Researcher: The target is an acyltransferase from Hallerella.

Target sequence: MRIVRKILRKAAMIFRRAFYRILSDAHVSGKPINSSPLLAQGAGKISFAKNVHVGVENDADFWNSYAFFNPRNENAKIEIAENVWVGNRFVAIAEGPGIFIGKNTLIGNGVKIYDSDFHSTAPEVRLSAMPKRAAVKIAENVWIGDNVMILKGSEIAEHSVVAAGAVVAGKFPAGVILGGVPAKIIGEVHG

Starting binder: SDAERAELKRELEEDSRLFEKQLNKALRAARGGGRESRRMRRRTRAMQRFGRRWFRRAIRALS

A model of the two together, with the target as the first chain:
Amino acid sequence: MRIVRKILRKAAMIFRRAFYRILSDAHVSGKPINSSPLLAQGAGKISFAKNVHVGVENDADFWNSYAFFNPRNENAKIEIAENVWVGNRFVAIAEGPGIFIGKNTLIGNGVKIYDSDFHSTAPEVRLSAMPKRAAVKIAENVWIGDNVMILKGSEIAEHSVVAAGAVVAGKFPAGVILGGVPAKIIGEVHG
Amino acid sequence: SDAERAELKRELEEDSRLFEKQLNKALRAARGGGRESRRMRRRTRAMQRFGRRWFRRAIRALS
Repeated sequence: MRIVRKILRKAAMIFRRAFYRILSDAHVSGKPINSSPLLAQGAGKISFAKNVHVGVENDADFWNSYAFFNPRNENAKIEIAENVWVGNRFVAIAEGPGIFIGKNTLIGNGVKIYDSDFHSTAPEVRLSAMPKRAAVKIAENVWIGDNVMILKGSEIAEHSVVAAGAVVAGKFPAGVILGGVPAKIIGEVHG
Repeated sequence: SDAERAELKRELEEDSRLFEKQLNKALRAARGGGRESRRMRRRTRAMQRFGRRWFRRAIRALS
């Protein structure tokens, strides 16, 4: 019976991926290799280059989550370059300037990326004023740990590592190790 | 657009085919005369019937 249950789990996941595919309404170019269900929602565009992987079977949150790619507005874009690997429970929400992820970048579980504050910090206009927005740029061969949050305007240059749980809100050079809340340079990548 | 709808329909048709393939494989793996095997086959056929109906309706809506 263990083998039968394993086969039924595969069938259920095929159904879940199809269900989220029919619910998706964003403009998508390219075809990711998604083990997890993937919801592409919004008026904007998403592009996946070759060999992009989304979701990890037999890892945390594989059965209780989906990947959420949300280019909300017509000018919003999310661009994922070649050979990017994305863990479970991924969230990318773009409202305008865009989210750009460079080739060969590795992304852990539970990572969230936003190009917007979504609301004003000013109390009296919190719901009515335009939020601050700035592009997020992640270069090539970056390693982003589990549960990292990457906020608007952040830039992470090539070969850098972001320690698990960090909140990135700034622009950082190549070959560094980032950690903490807010993230700061805590070391350099050797080799 | 008509092109986007046609592509989604093709993708759902492939998903339906793969789904059927897995359920038929599960039925073959659950062969036997025991109570557990019969229960598992019954539940597998119910899942197959539900999925067939869902895929058929979804694909028709895109036609």

Modeller: All structures and outcomes here are computed, not measured, with each effect coming from a comparison of predicted interfaces.

Researcher: What does p.Ala29Leu do in the binder's first helix?

Modeller: The prediction is essentially unchanged. Ala29 only grazes target Ile3, Val4 and Ile7. Leucine rests properly against Ile3, but binder Ala26 loses its contact with target Ile7, so the two effects may cancel. The starting sequence remains the working design.

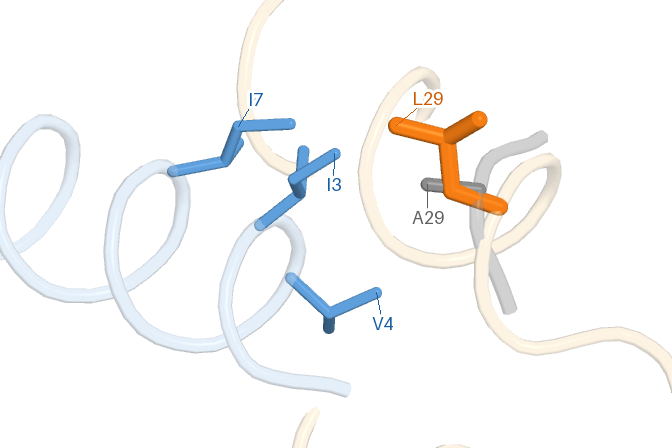
The p.Ala29Leu site, with the old side chain in gray, the new one in orange, and target Ile3, Val4 and Ile7 in blue. These views use one predicted model apiece and draw its polar contacts as dashes; only those that persist from model to model count as bonds in the text.

Researcher: And p.Lys25Tyr/p.Ala29Pro, in the same helix?

Modeller: That mutant gives a predicted loss. Binder Lys25 originally lies against target Ile7, but the mutant cannot be placed reliably, so its contacts are unknown. Proline may disrupt the helix, though its effect cannot be separated from the tyrosine's.

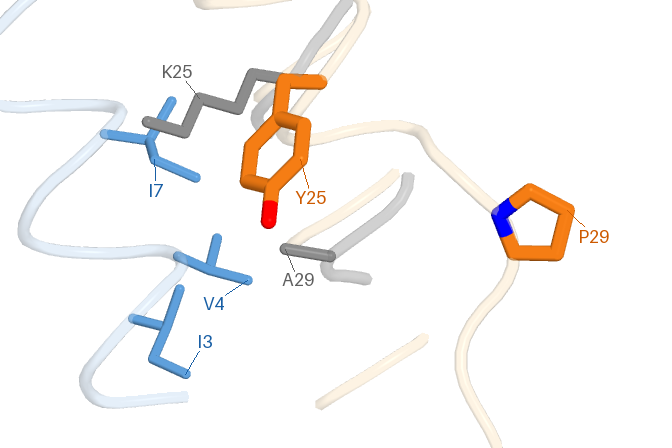
The p.Lys25Tyr/p.Ala29Pro sites with target Ile3, Val4 and Ile7.

Researcher: What about p.Ala26Gln/p.Met47Leu, one in each helix?

Modeller: A large loss is predicted. In the working design, Ala26 sits against target Ile7 and Leu8, and Met47 against target Ala11 and Ala12. The mutant's position on the target is uncertain. A longer, polar glutamine may fit that hydrophobic patch poorly, but either substitution could be responsible.

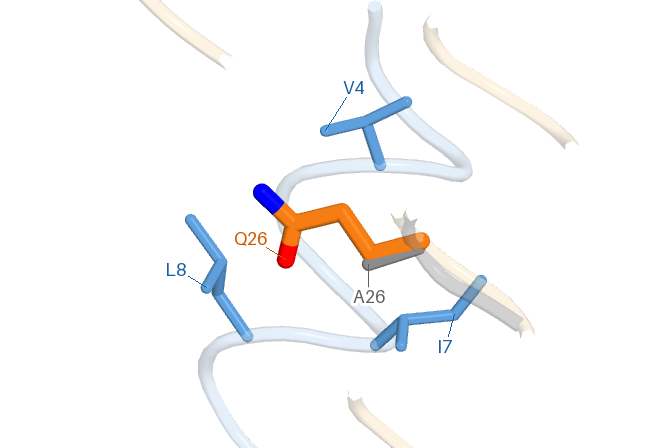
The p.Ala26Gln site with target Val4, Ile7 and Leu8.

Researcher: How does p.Ala26Lys fare alone?

Modeller: It brings a large predicted loss, again without a dependable arrangement of the complex. This time binder position 26 is isolated. The likely explanation is that a long, charged side chain cannot occupy the small nonpolar space beside target Ile7 and Leu8.

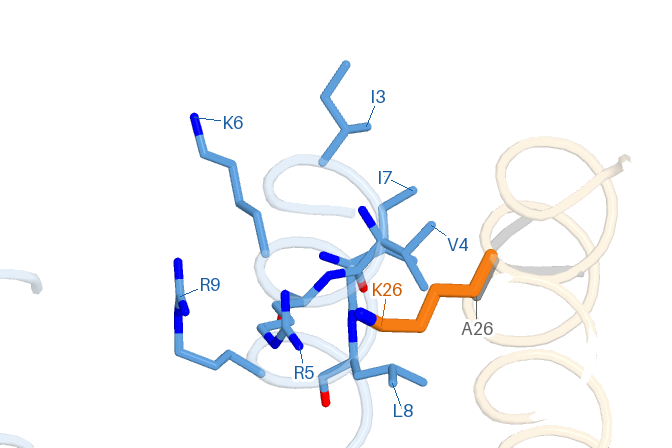
The p.Ala26Lys mutant overlaid on the earlier design's pose, with target residues Ile3 through Arg9.

Researcher: What happens with p.Glu7Arg/p.Asp15Val in the first helix?

Modeller: The predicted loss is large. Binder Glu7 normally forms a salt bridge with target Lys31, while binder Asp15 pairs with target Arg21 and touches target Ala18. The new contacts cannot be trusted, but removing two acids that face basic residues plausibly spoils the charge match.

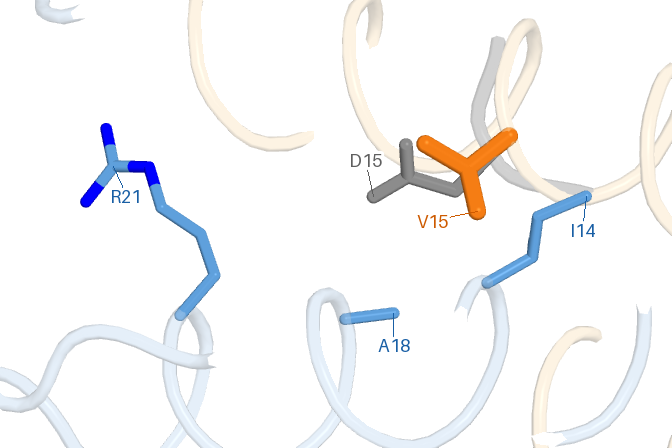
The p.Asp15Val site with target Ile14, Ala18 and Arg21.

Researcher: And p.Lys25Glu/p.Arg43Val?

Modeller: This gives a large predicted gain and becomes the working design. Binder position 25 touches target Ile7 with either side chain, and position 43, in the second helix, has no consistent target contact before or after. Binder Met47 shifts from target Ala11 and Ala12 to target Leu8. These contacts do not readily explain the gain. Reducing positive charge near a basic target helix may help, but neither substitution can take the credit alone.

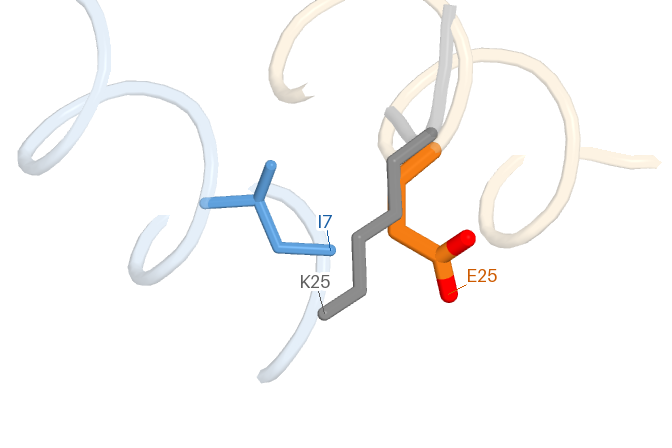
The p.Lys25Glu site with target Ile7.

Researcher: What does p.Leu18Glu/p.Trp54Met do on that background?

Modeller: It produces a predicted loss. In the binder's second helix, Trp54 spans target Phe15, Ala18, Phe19 and Ile22, whereas methionine reaches only Phe15. Binder Glu18 settles against target Ile14, which leucine only brushes, and binder Asp15 joins it there. Target Arg21 loses its salt bridge with Asp15 and its packing with binder Glu11. Reduced hydrophobic coverage is a plausible cause, though not isolated here.

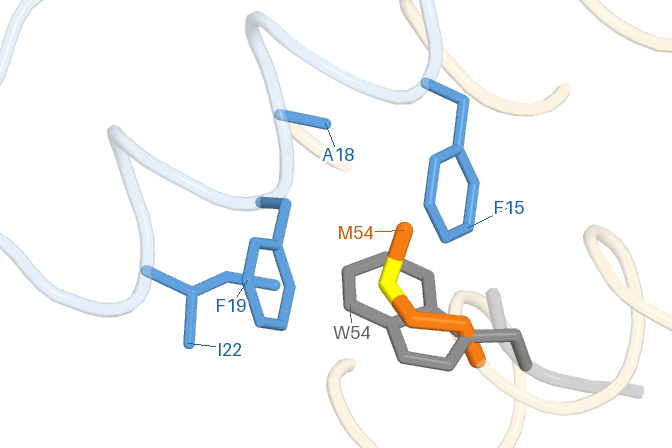
The p.Trp54Met site with target Phe15, Ala18, Phe19 and Ile22.

Researcher: How about p.Glu11Val in the first helix?

Modeller: The result is a large predicted loss. In the working design, Glu11 lies against target Arg21 and Lys31 and forms a salt bridge with the latter. Valine keeps only the Arg21 contact, and binder Arg10 now sits close to Lys31. An attraction seems to give way to a repulsion.

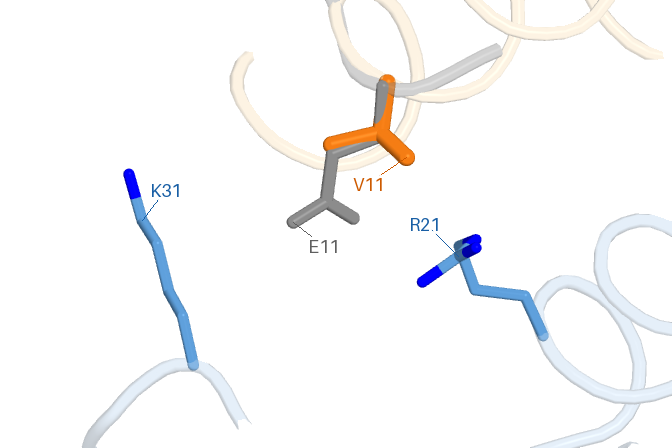
The p.Glu11Val site with target Arg21 and Lys31.

Researcher: And p.Phe19Tyr, further along that helix?

Modeller: A gain is predicted, so Tyr19 enters the working design. Both rings lie against target Ala11 and Phe15, and tyrosine adds a hydroxyl while preserving that aromatic packing. Elsewhere, target Arg21 loses its packing with binder Glu11 and its salt bridge with binder Asp15. The contacts leave the gain unexplained.

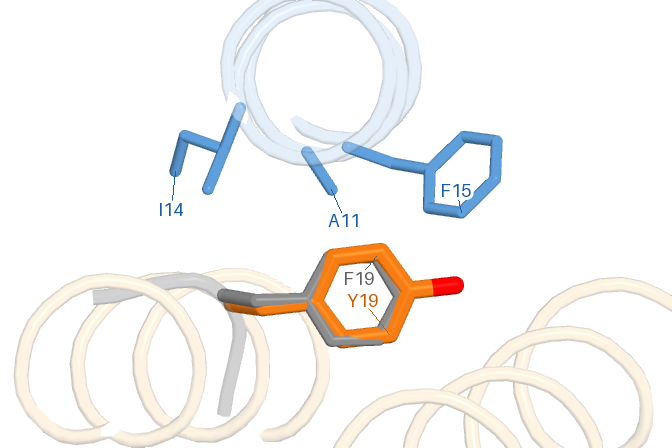
The p.Phe19Tyr site with target Ala11, Ile14 and Phe15.

Researcher: What comes of p.Tyr19Phe/p.Gln22Ala?

Modeller: That pair shows a predicted loss. The binder's ring still meets target Ala11 and Phe15. Binder Gln22, a turn away, reaches target Ile7 and Ala11, but alanine retains only Ala11. The shorter side chain may cost something, although giving up the tyrosine could account for the result by itself.

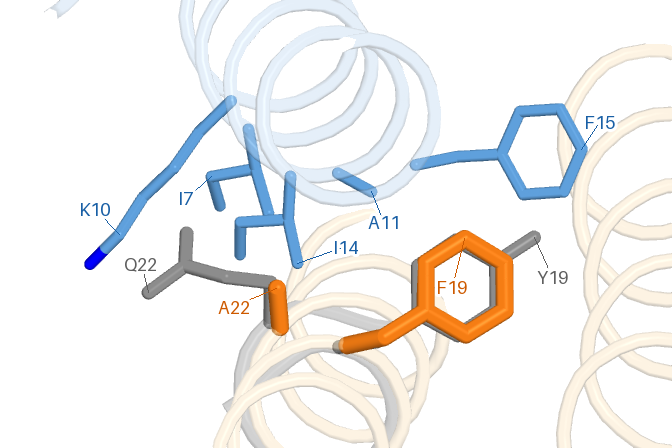
The p.Tyr19Phe/p.Gln22Ala sites with target Ile7, Lys10, Ala11, Ile14 and Phe15.

Researcher: And p.Tyr19Phe/p.Ala29Leu?

Modeller: This is also a predicted loss. The ring keeps its partners, binder Leu29 gains a fuller contact with target Ile3, and binder Glu25 loses touch with target Ile7. Since p.Ala29Leu alone is about neutral in the starting design, the return to phenylalanine is the likelier cause.

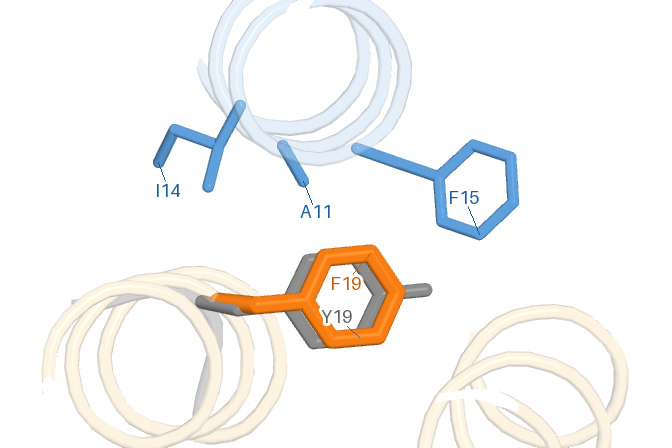
The p.Tyr19Phe site with target Ala11, Ile14 and Phe15.

Researcher: What about p.Ala6Lys/p.Tyr19Phe?

Modeller: The prediction again shows a loss. Binder position 6, early in the first helix, makes no lasting target contact as alanine or lysine, and the ring's partners are unchanged. All three mutants that restore phenylalanine fall behind, consistent with a preference for tyrosine, which the working design keeps.

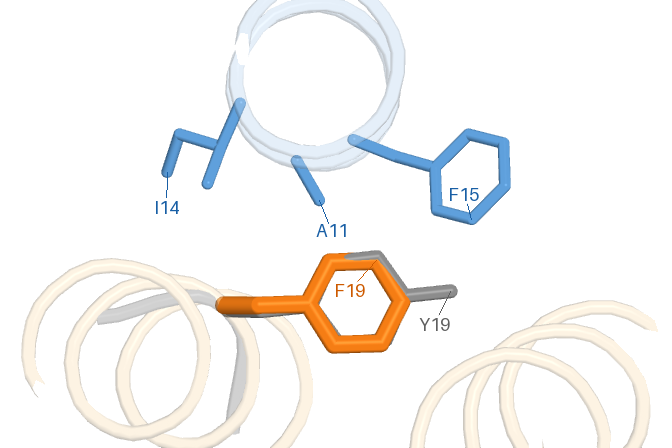
Target Ala11, Ile14 and Phe15 around the p.Tyr19Phe substitution.

Researcher: How does p.Ala26Thr turn out?

Modeller: It leads to a large predicted loss. Binder Ala26 touches target Ile7, while threonine touches target Leu8 instead. Target Arg21 regains its packing with binder Glu11 and its salt bridge with binder Asp15, without rescuing the mutant. Together with lysine and, less directly, glutamine, this suggests that position 26 has little room for anything larger or more polar than alanine.

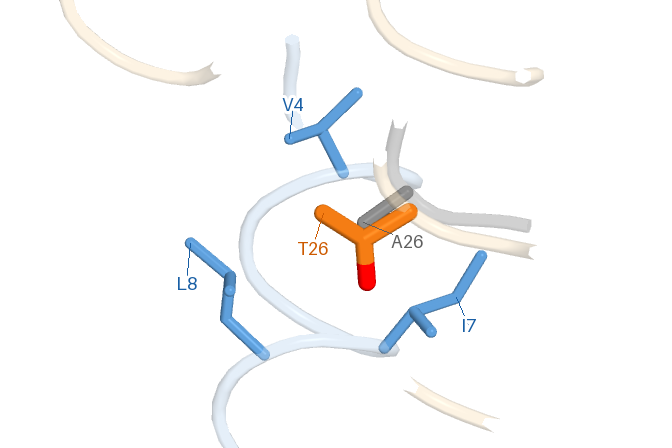
The p.Ala26Thr site with target Val4, Ile7 and Leu8.

Researcher: What does p.Trp54Met do by itself?

Modeller: Alone, it causes a large predicted loss. Methionine keeps target Phe15 but gives up target Ala18, Phe19 and Ile22. Tryptophan's broad, rigid ring can cover successive turns of the target helix, and a slender, flexible side chain apparently cannot replace it, despite being hydrophobic too.

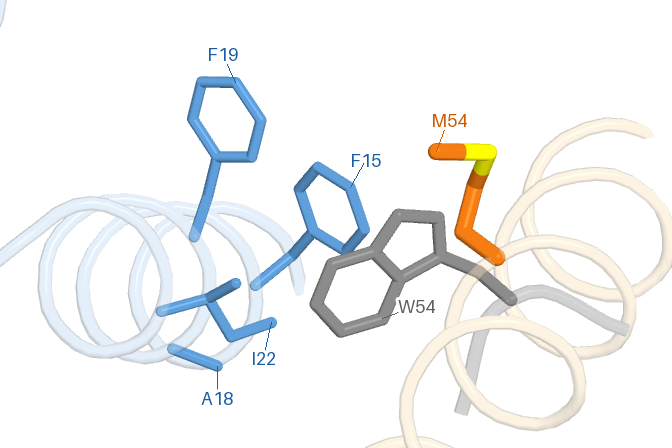
Target Phe15, Ala18, Phe19 and Ile22 around the p.Trp54Met substitution.

Researcher: And p.Ser37Ala/p.Trp54Met, both in the second helix?

Modeller: Here too the predicted loss is large. Binder position 37 only skims target Met1 either way. Met54 now reaches target Phe15, Phe19 and Ile22, missing Ala18, and binder Ala58 also meets Ile22. Reaching most of the same residues seems insufficient, which suggests that tryptophan's shape and surface area matter.

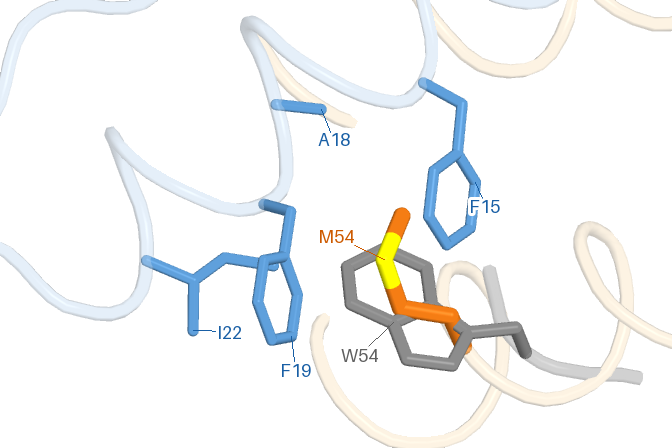
The p.Trp54Met substitution beside target Phe15, Ala18, Phe19 and Ile22.

Researcher: What is the effect of p.Glu7Lys?

Modeller: A loss is predicted. The salt bridge from binder Glu7 to target Lys31 is replaced by a hydrogen bond to the backbone of target Gly30. Binder Asp15 gains a salt bridge with target Arg17, and binder Gln22 meets target Lys10, but these apparently do not offset the charge reversal. Glu7 stays.

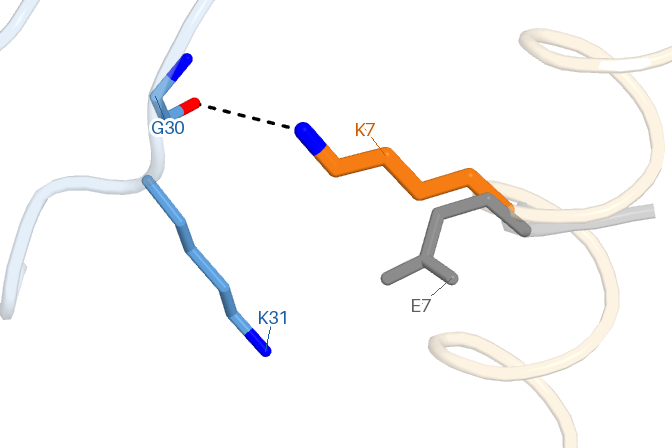
The p.Glu7Lys site with target Gly30 and Lys31.

Researcher: Which design comes out best overall?

Modeller: The one carrying p.Phe19Tyr/p.Lys25Glu/p.Arg43Val. It shows a large predicted gain over the start, and its interface is modelled with confidence.

Final binder: SDAERAELKRELEEDSRLYEKQLNEALRAARGGGRESRRMRRVTRAMQRFGRRWFRRAIRALS

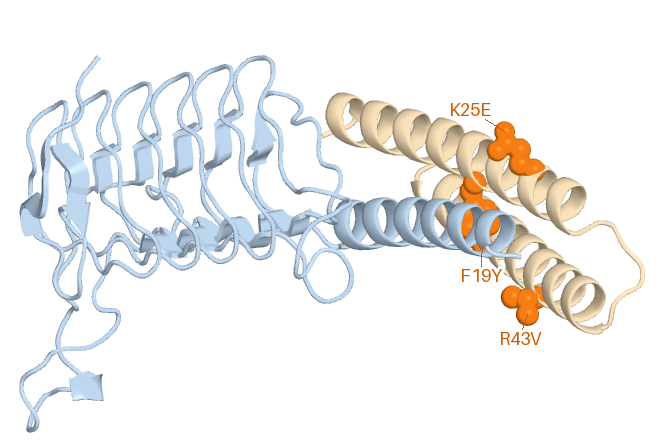
The whole final complex, with the target in pale blue, the binder in pale orange, and the side chains from p.Phe19Tyr/p.Lys25Glu/p.Arg43Val as orange spheres.

Researcher: So what does this target want from a binder?

Modeller: The predictions favor two helices covering the hydrophobic face of the target's N-terminal helix. Binder position 54 calls for a broad aromatic side chain, tryptophan, across target Phe15, Ala18, Phe19 and Ile22. At binder position 19, tyrosine is preferred to phenylalanine against target Ala11 and Phe15. Binder position 26 does best as a small alanine beside target Ile7, which binder Gln22 and Glu25 also touch.

They also favor acids at binder positions 7 and 11, with Glu7 pairing with target Lys31 and Glu11 with target Arg21 and Lys31. Binder Glu25 and Val43 are supported as a pair, possibly because they reduce positive charge. The changes to avoid are enlarging Ala26, trading Trp54 for methionine, removing the acids facing target Lys31 and, more tentatively, placing proline within the first helix.